# Reshaping a minibinder for a BolA family protein

The starting design was an 80-residue minibinder laid along the edge of a β-sheet in its target, a eukaryotic BolA family transcriptional regulator. Every structure and binding outcome here was predicted, and none was measured.

Target sequence: MAQSFTGPQSEAISRKLGDALQPSRLQVVNESHLHAGHMGNPDGAADAETHFRVEVISEAFQGKPMVARHRMVYGLLQHELNSGVHALALKTKTPSEAGQ

Starting binder: SNNEIEMELEIGRDPKIGRIFIRWLVYDENGNIIPAGKPYYMPTGSFDLSKKEWKIFKKYFKKAEKEGKKALKKVKKARQ

A model of the two together, with the target as the first chain:
């Protein structure tokens, strides 16, 4: 049973990463409910969009160490990180690394 | 797929402190966070990192990654 809310931040993250990285796989999951009463989501609102888990599989990561891949993603999502998204948990792979 | 126990790095901006943090998380088969690492705090809250800040970011990122991989191994072993 899905317990996550999908709203405007989820949509923006998916669009921006899709457009910029042309991923073979992109999964954007709102995990704010896992952080209710914690850092960045003190009220536990059902429609909170503060914490996301993101899996991105893209050839754009080829030749880049993991920390550089993460920097690419944070750079793409600066607006969201400055306007209500408090944290991202990222998985960044090439298709080859993901067994594709 | 989230059918496995996995480790991820979480990076964010702590709203109380106003600084970027880096920590590891371990997720169970159901997607619940089952331990989380102690955060490393950057000297800035801005994701537009200077050259010096990028060096600090890389240091903390690598530390969190190493600690998270150790934590993941412990969780997987305990669940065998």
């Amino acid at each position: 049973m899905a317990q996550s809310f999908t709203g405007p931040q989820s949509e923006a993250i998916s669009r921006k990463l899709g457009d910029a990285l042309q991923p073979s796989r992109l999964q954007v999951v709102n995990e704010s409910h896992l952080h209710a009463g914690h850092m960045g989501n003190p009220d536990g609102a059902a429609d909170a969009e503060t914490h996301f888990r993101v899996e991105v599989i893209s050839e754009a990561f080829q030749g880049k160490p993991m920390v550089a891949r993460h920097r690419m993603v944070y750079g793409l999502l600066q607006h969201e990180l400055n306007s209500g998204v408090h944290a991202l948990a990222l998985k960044t792979k090439t298709p080859s690394e993901a067994g594709q | 797929s989230n059918n496995e126990i996995e480790m991820e790095l979480e990076i964010g901006r702590d709203p109380k402190i106003g600084r970027i943090f880096i920590r590891w998380l371990v997720y169970d088969e159901n997607g619940n966070i089952i331990p989380a690492g102690k955060p490393y705090y950057m000297p800035t809250g801005s994701f537009d990192l200077s050259k010096k800040e990028w060096k600090i970011f890389k240091k903390y990122f690598k530390k969190a990654e190493k600690e998270g991989k150790k934590a993941l191994k412990k969780v997987k072993k305990a669940r065998q």

The binder's first strand extended the target's sheet, with Leu9, Ile11 and Arg13 making backbone hydrogen bonds to target Leu90, Leu88 and His86. On one side, binder Glu6 and Glu8 formed salt bridges with target Arg53 and Lys91. On the other, the binder's helix set Trp54, Phe57 and Phe61 against the target helix carrying Met66, Val67, His70, Arg71 and Tyr74.

Each design was made from the running best and compared with it.

## E8K

Binder Glu8 lay against target Arg53 and Lys91, forming salt bridges with both. Reversing its charge was predicted to be harmless, though no improvement, and the start remained the running best.

Lys8 brought a positive charge close to Arg53, but also packed against that residue and target Ala89, Leu90 and Lys91. Broader packing may have offset the poorer electrostatics.

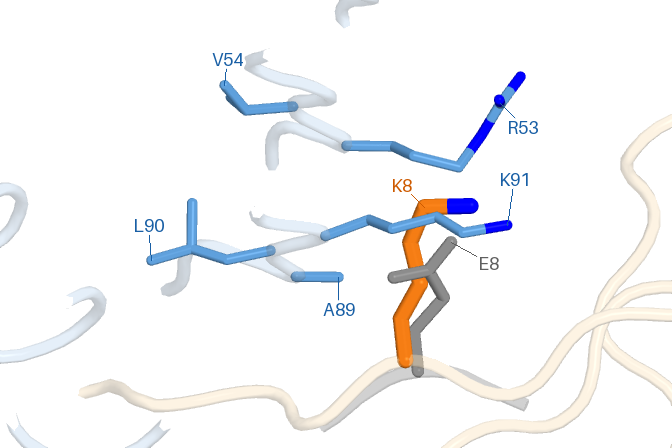
E8K beside target Arg53, Ala89, Leu90 and Lys91, with the old side chain gray, the new one orange and target residues blue. These views use one predicted model apiece and draw its polar contacts as dashes; a bond that most other predictions lack is treated as absent in the text.

## W54Q and F61Y

In the binder's helix, Trp54 rested on target Val67 and Arg71, and Phe61 on Met66, Val67 and His70. The calculation disfavored this pair of mutations.

Gln54 hydrogen-bonded to Arg71, but neither new residue packed on Val67. A polar contact was perhaps poor compensation for uncovering a hydrophobic side chain.

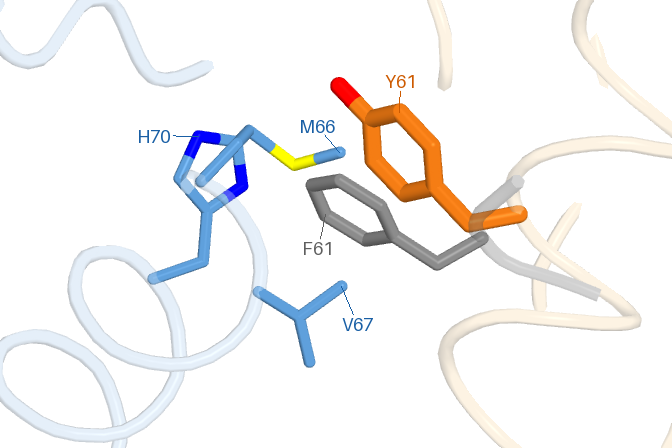
F61Y with target Met66, Val67 and His70.

## R13Y and E65K

Binder Arg13 paired with target His86 through its backbone, while Glu65 touched target Met66. With both replaced, computed binding went down.

Tyr13 preserved the pairing and added a backbone hydrogen bond to His86. Lys65 found no steady partner, and binder Pro15 slipped off His86. Those losses may have mattered, but neither mutation was tested alone.

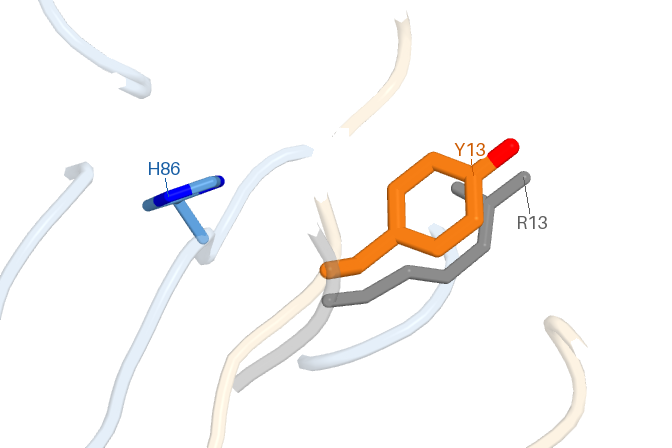
R13Y next to target His86.

## Y27F and K58W

Binder Tyr27 hydrogen-bonded to target Glu31 and packed against it and Arg53, while Lys58 lay on target Val67. Together the mutations were predicted to be very harmful.

The variant could not be placed on the target with confidence, leaving no contacts to interpret. Phenylalanine lacks tyrosine's hydroxyl and tryptophan could have crowded the helix interface, but the cause remained open.

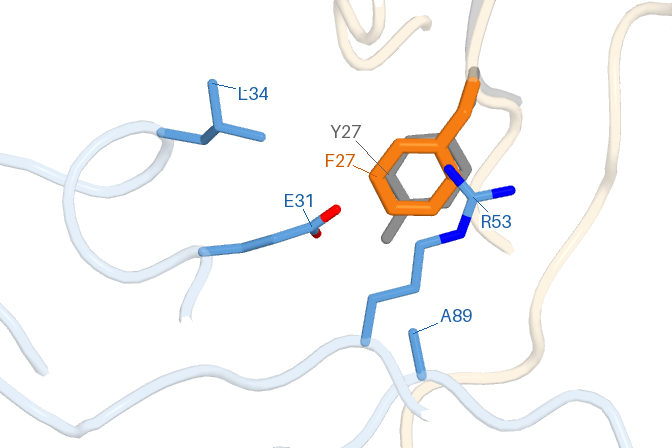
Y27F laid onto the earlier design's pose, near target Glu31, Leu34, Arg53 and Ala89.

## F21L

Phe21, on the binder's second strand, packed against target Met39. Computed binding fell sharply with leucine in its place.

Again, no reliable bound arrangement emerged. Aromatic rings pair well with methionine, yet that contact alone hardly explained so large a drop. The ring may also have supported the binder's own structure.

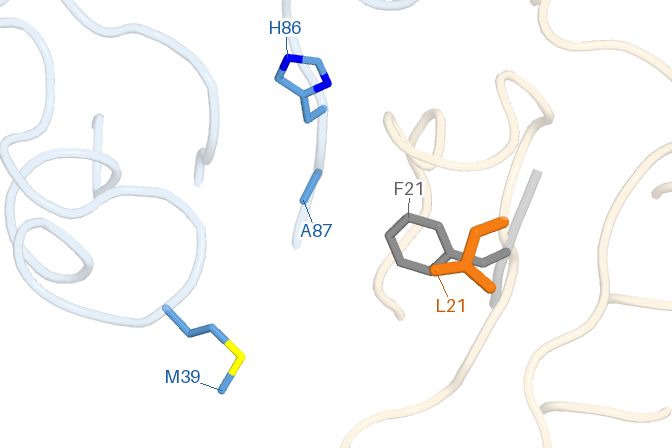
F21L with target Met39, His86 and Ala87.

## F61Y

This design only added a hydroxyl to binder Phe61, the ring covering target Met66, Val67 and His70. Computed binding was essentially unchanged, and the mutation was not kept.

Tyr61 retained that packing and hydrogen-bonded to His70, while binder Glu65 lost touch with Met66. Since tyrosine was tolerated alone, W54Q became the likelier cause of the earlier pair's decline.

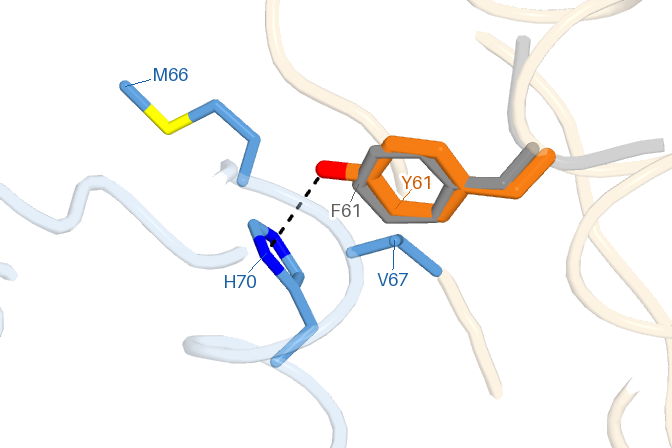
F61Y on its own, facing target Met66, Val67 and His70.

## E8I and Y27I

These mutations replaced binder Glu8, the partner of target Arg53 and Lys91, and Tyr27, which contacted Glu31 and Arg53. The pair was predicted to be harmless but brought no gain, so the start stayed in place.

Ile8 packed across target Arg53, Ala89, Leu90 and Lys91, whereas Ile27 only grazed Arg53. A gain and a loss may have cancelled. Either way, the hydrogen bond to Glu31 appeared dispensable in this combination.

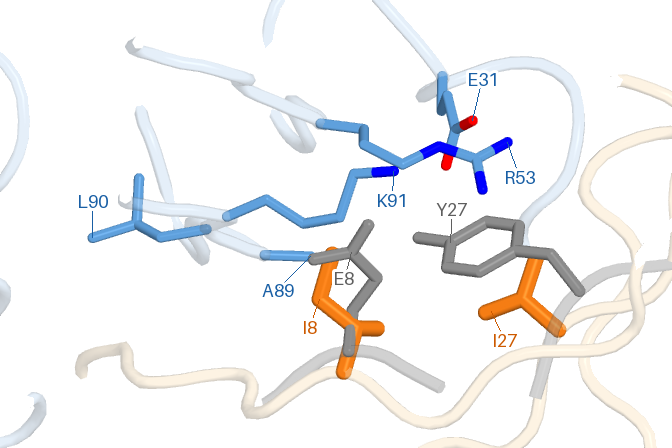
E8I and Y27I among target Glu31, Arg53, Ala89, Leu90 and Lys91.

## E10Q

Binder Glu10 lay over target Ala87, Leu88 and Ala89. Swapping its acid for an amide was predicted to be helpful, and this design became the running best.

Gln10 packed on the two alanines and made no new contact that explained the gain. A neutral side chain probably cost less to shield from water against this nonpolar patch.

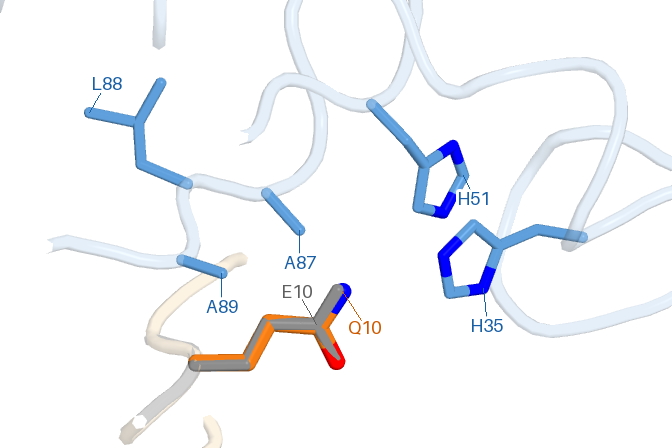
E10Q with target His35, His51, Ala87, Leu88 and Ala89.

## Y27D and F61V

Two binder rings were replaced: Tyr27, beside target Glu31 and Arg53, and Phe61, over Met66, Val67 and His70. The combination was predicted to be harmful.

Asp27 held no steady contact, and Val61 scarcely reached Met66 and Val67. Valine was probably too short to fill the space, and aspartate may have been unwelcome near Glu31. Their separate effects were unresolved.

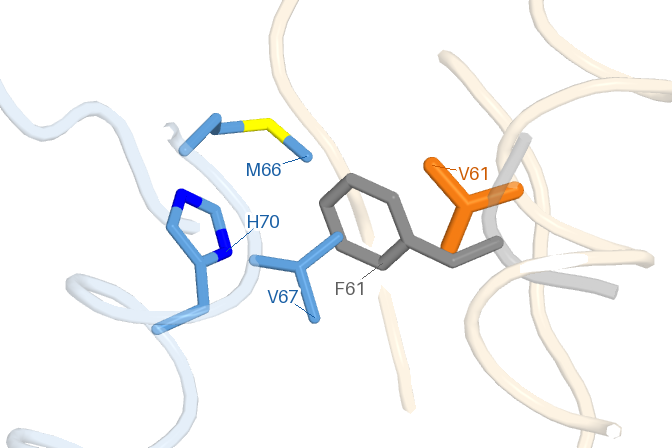
F61V opposite target Met66, Val67 and His70.

## F47D and F61Y

In the running best, binder loop residue Phe47 touched target Leu81, and Phe61 still covered Met66, Val67 and His70. The calculation strongly disfavored this design.

Tyr61 kept its packing and again hydrogen-bonded to His70. Asp47 touched target Gln78 instead of Leu81, and binder Phe57 lost target Tyr74. As F61Y had been harmless in the starting design, the likelier problem was a negative charge beside a largely nonpolar surface.

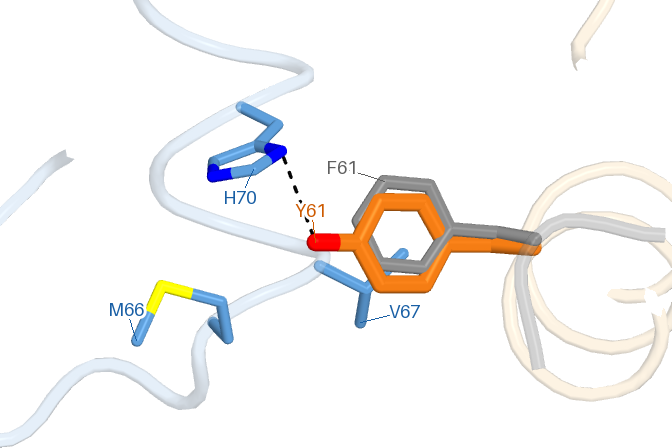
F61Y in the F47D variant, with target Met66, Val67 and His70.

## F57M and F61Y

Binder Phe57 packed on target Val67 and Tyr74, one helical turn from Phe61 and its contacts with Met66, Val67 and His70. Computed binding dropped when both were changed.

Tyr61 behaved as it had alone, but Met57 made no lasting contact with the target. This suggested that a flexible chain could not substitute for the broad ring at position 57.

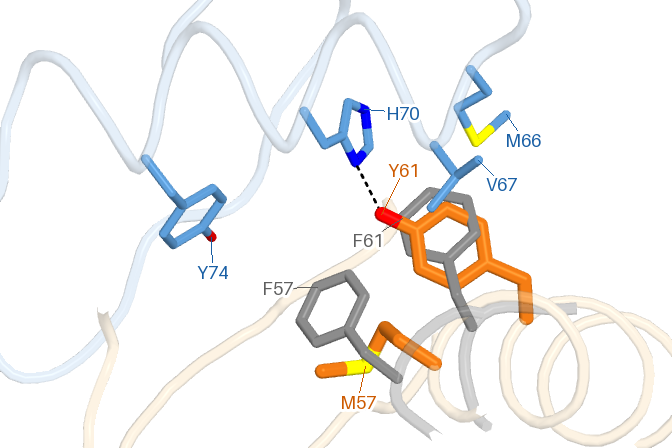
F57M and F61Y with target Met66, Val67, His70 and Tyr74.

## E8L and R13K

Binder Glu8 now packed on target Arg53 and Lys91, with a salt bridge only to Arg53. Arg13 hydrogen-bonded to target Asn82 and the Leu81 backbone, besides pairing with His86. The calculation favored the two mutations, and both joined E10Q in the running best.

Leu8 spread over Arg53, Ala89, Leu90 and Lys91, while Lys13 kept only the backbone pairing. Elsewhere, binder Arg23 gained a hydrogen bond to target His35. Leucine may have suited the hydrocarbon stems of Arg53 and Lys91, but lysine and isoleucine had reached the same residues without a net gain, so E8L could not be given sole credit.

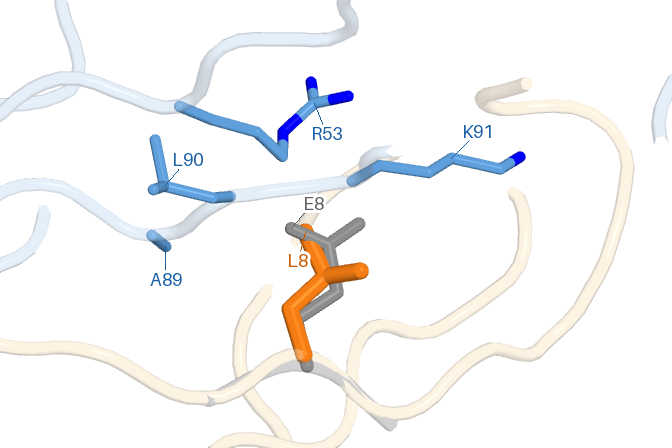
E8L against target Arg53, Ala89, Leu90 and Lys91.

## F47I

Binder Phe47 by now touched target Gln78 and Leu81. Isoleucine was predicted to be harmless there, without improving on the running best, and was not carried forward.

Ile47 packed on target Tyr74 and Gln78, trading one neighbor for another. The position evidently did not need an aromatic ring.

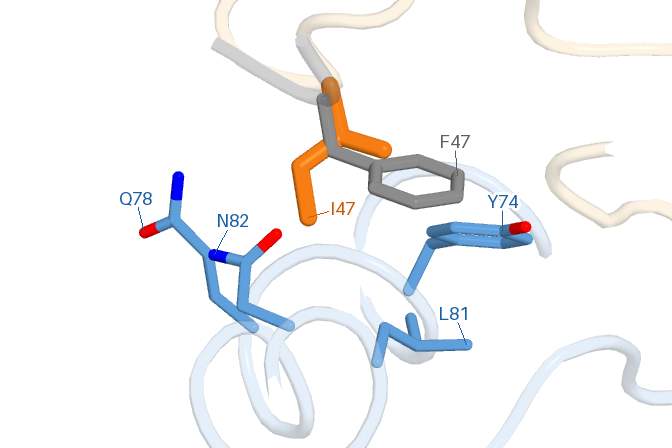
F47I near target Tyr74, Gln78, Leu81 and Asn82.

## L8I and Y41N

Binder Leu8 covered target Arg53, Ala89, Leu90 and Lys91, while Tyr41, in a loop, just brushed Met39. Computed binding went down with these mutations.

Ile8 no longer reached Lys91, Asn41 had no steady contact, and binder Arg23 lost its bond to target His35. Isoleucine's branching may have fitted less well than leucine's, although it had reached Lys91 before, and Y41N could equally have been responsible.

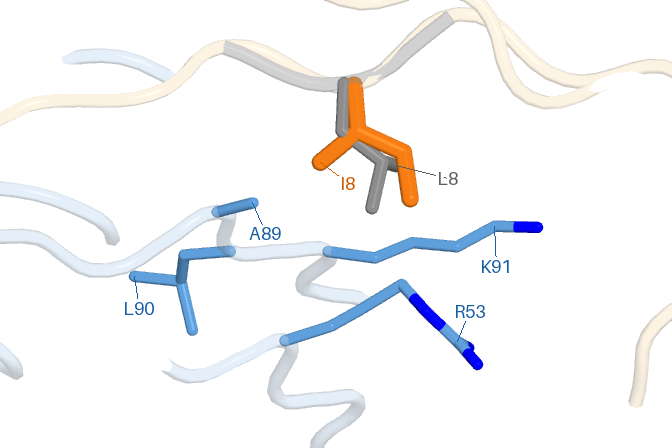
L8I with target Arg53, Ala89, Leu90 and Lys91.

## I33L and W54R

Binder Ile33 packed on target Leu34, and Trp54 on Val67 and Arg71. This pair was predicted to be severely harmful.

Leu33 left Leu34 and only skimmed target Glu31, Arg53 and Ala89. Arg54 still touched Arg71, placing like charges together, and both it and binder Lys58 lost Val67. Repulsion and lost hydrophobic cover were plausible causes, consistent with the W54Q design, though I33L may have contributed.

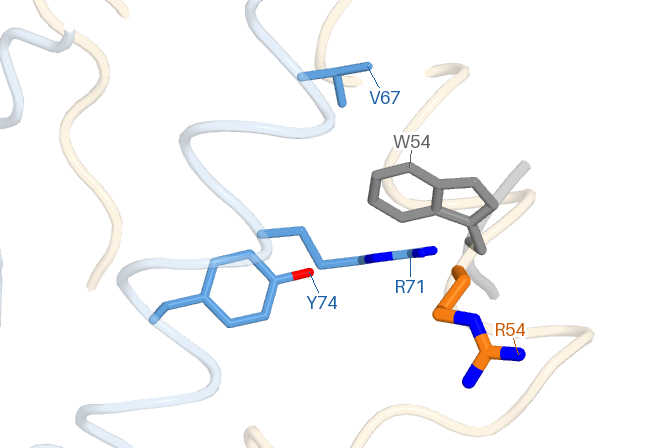
W54R beside target Val67, Arg71 and Tyr74.

## L9I and F47A

Binder Leu9 paired with target Leu90 through its backbone, and Phe47 rested on Gln78 and Leu81. Computed binding went up, and the running best took on both mutations.

Ile9 kept the pairing and added packing on target His70, while Ala47 sat against Tyr74 and Gln78. Binder Ile11 also gained His70, Ile20 reached Tyr74, and Lys13 hydrogen-bonded to Asn82. Isoleucine suits β-strands, and removing the ring may have let the surfaces settle closer, but the two effects were not separated.

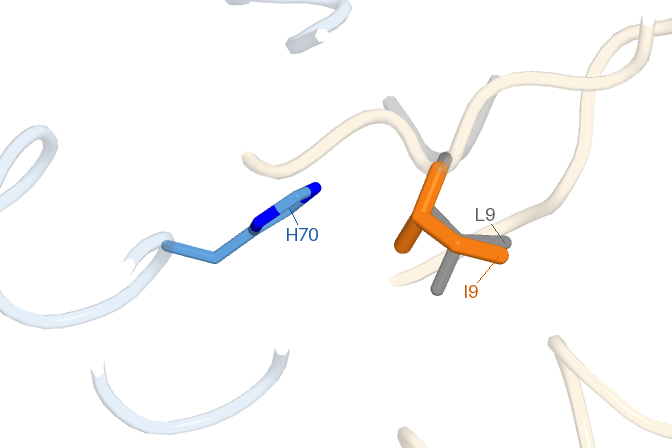
L9I next to target His70.

## Q10K and F61M

Binder Gln10 now lay across target Ala87, Leu88 and Ala89, and Phe61 across Met66, Val67 and His70. The calculation heavily disfavored replacing them, and the running best stood.

Lys10 lost Leu88 and Met61 lost Met66, while binder Lys13 gave up its bond to target Asn82. Restoring a charge at position 10 and removing the ring at 61 could each have hurt, in keeping with earlier designs.

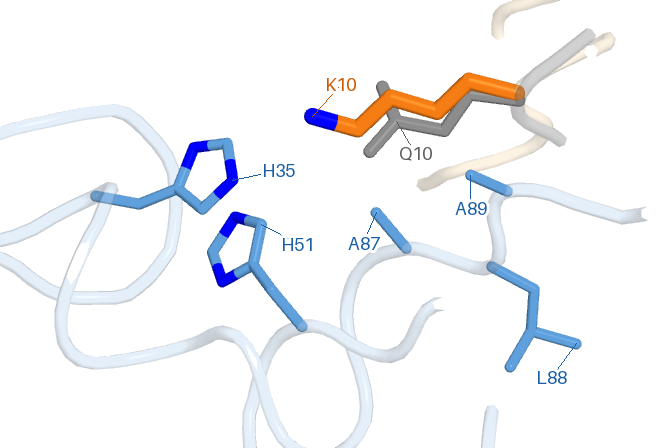
Q10K with target His35, His51, Ala87, Leu88 and Ala89.

## The final design

The best design overall carried E8L, L9I, E10Q, R13K and F47A. Its computed binding was far better than the start's, and its interface was modelled with confidence.

Final binder: SNNEIEMLIQIGKDPKIGRIFIRWLVYDENGNIIPAGKPYYMPTGSADLSKKEWKIFKKYFKKAEKEGKKALKKVKKARQ

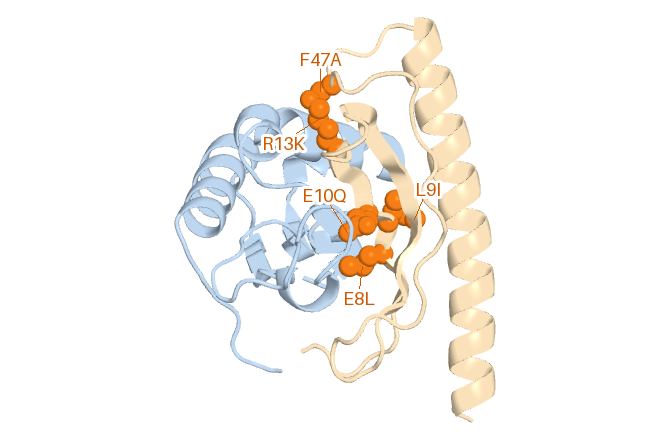
The whole final complex, with the target pale blue, the binder pale orange and side chains that differ from the start as orange spheres.

## What this target wants

The predictions favor a strand that pairs binder positions 9, 11 and 13 with target Leu90, Leu88 and His86, using mostly uncharged side chains through its middle. Neutral glutamine at position 10 was the only gain traced to a single mutation. The best design also had leucine at 8, isoleucines at 9 and 11 against target His70, and lysine at 13 reaching Asn82. Salt bridges from position 8 were dispensable.

Against the target's helix, the predictions favor aromatic rings: tryptophan at binder position 54, phenylalanine at 57, and phenylalanine or tyrosine at 61, together covering target Met66, Val67, His70 and Arg71. They also favor keeping binder Phe21 on target Met39. Position 47, near target Tyr74 and Gln78, accepted nonpolar residues as small as alanine.

The calculations argue against leucine at binder position 21 and, less certainly because the mutations came in pairs, against charge at 10, an acid at 47, a positive residue facing target Arg71, and smaller or more flexible replacements for the helix's rings.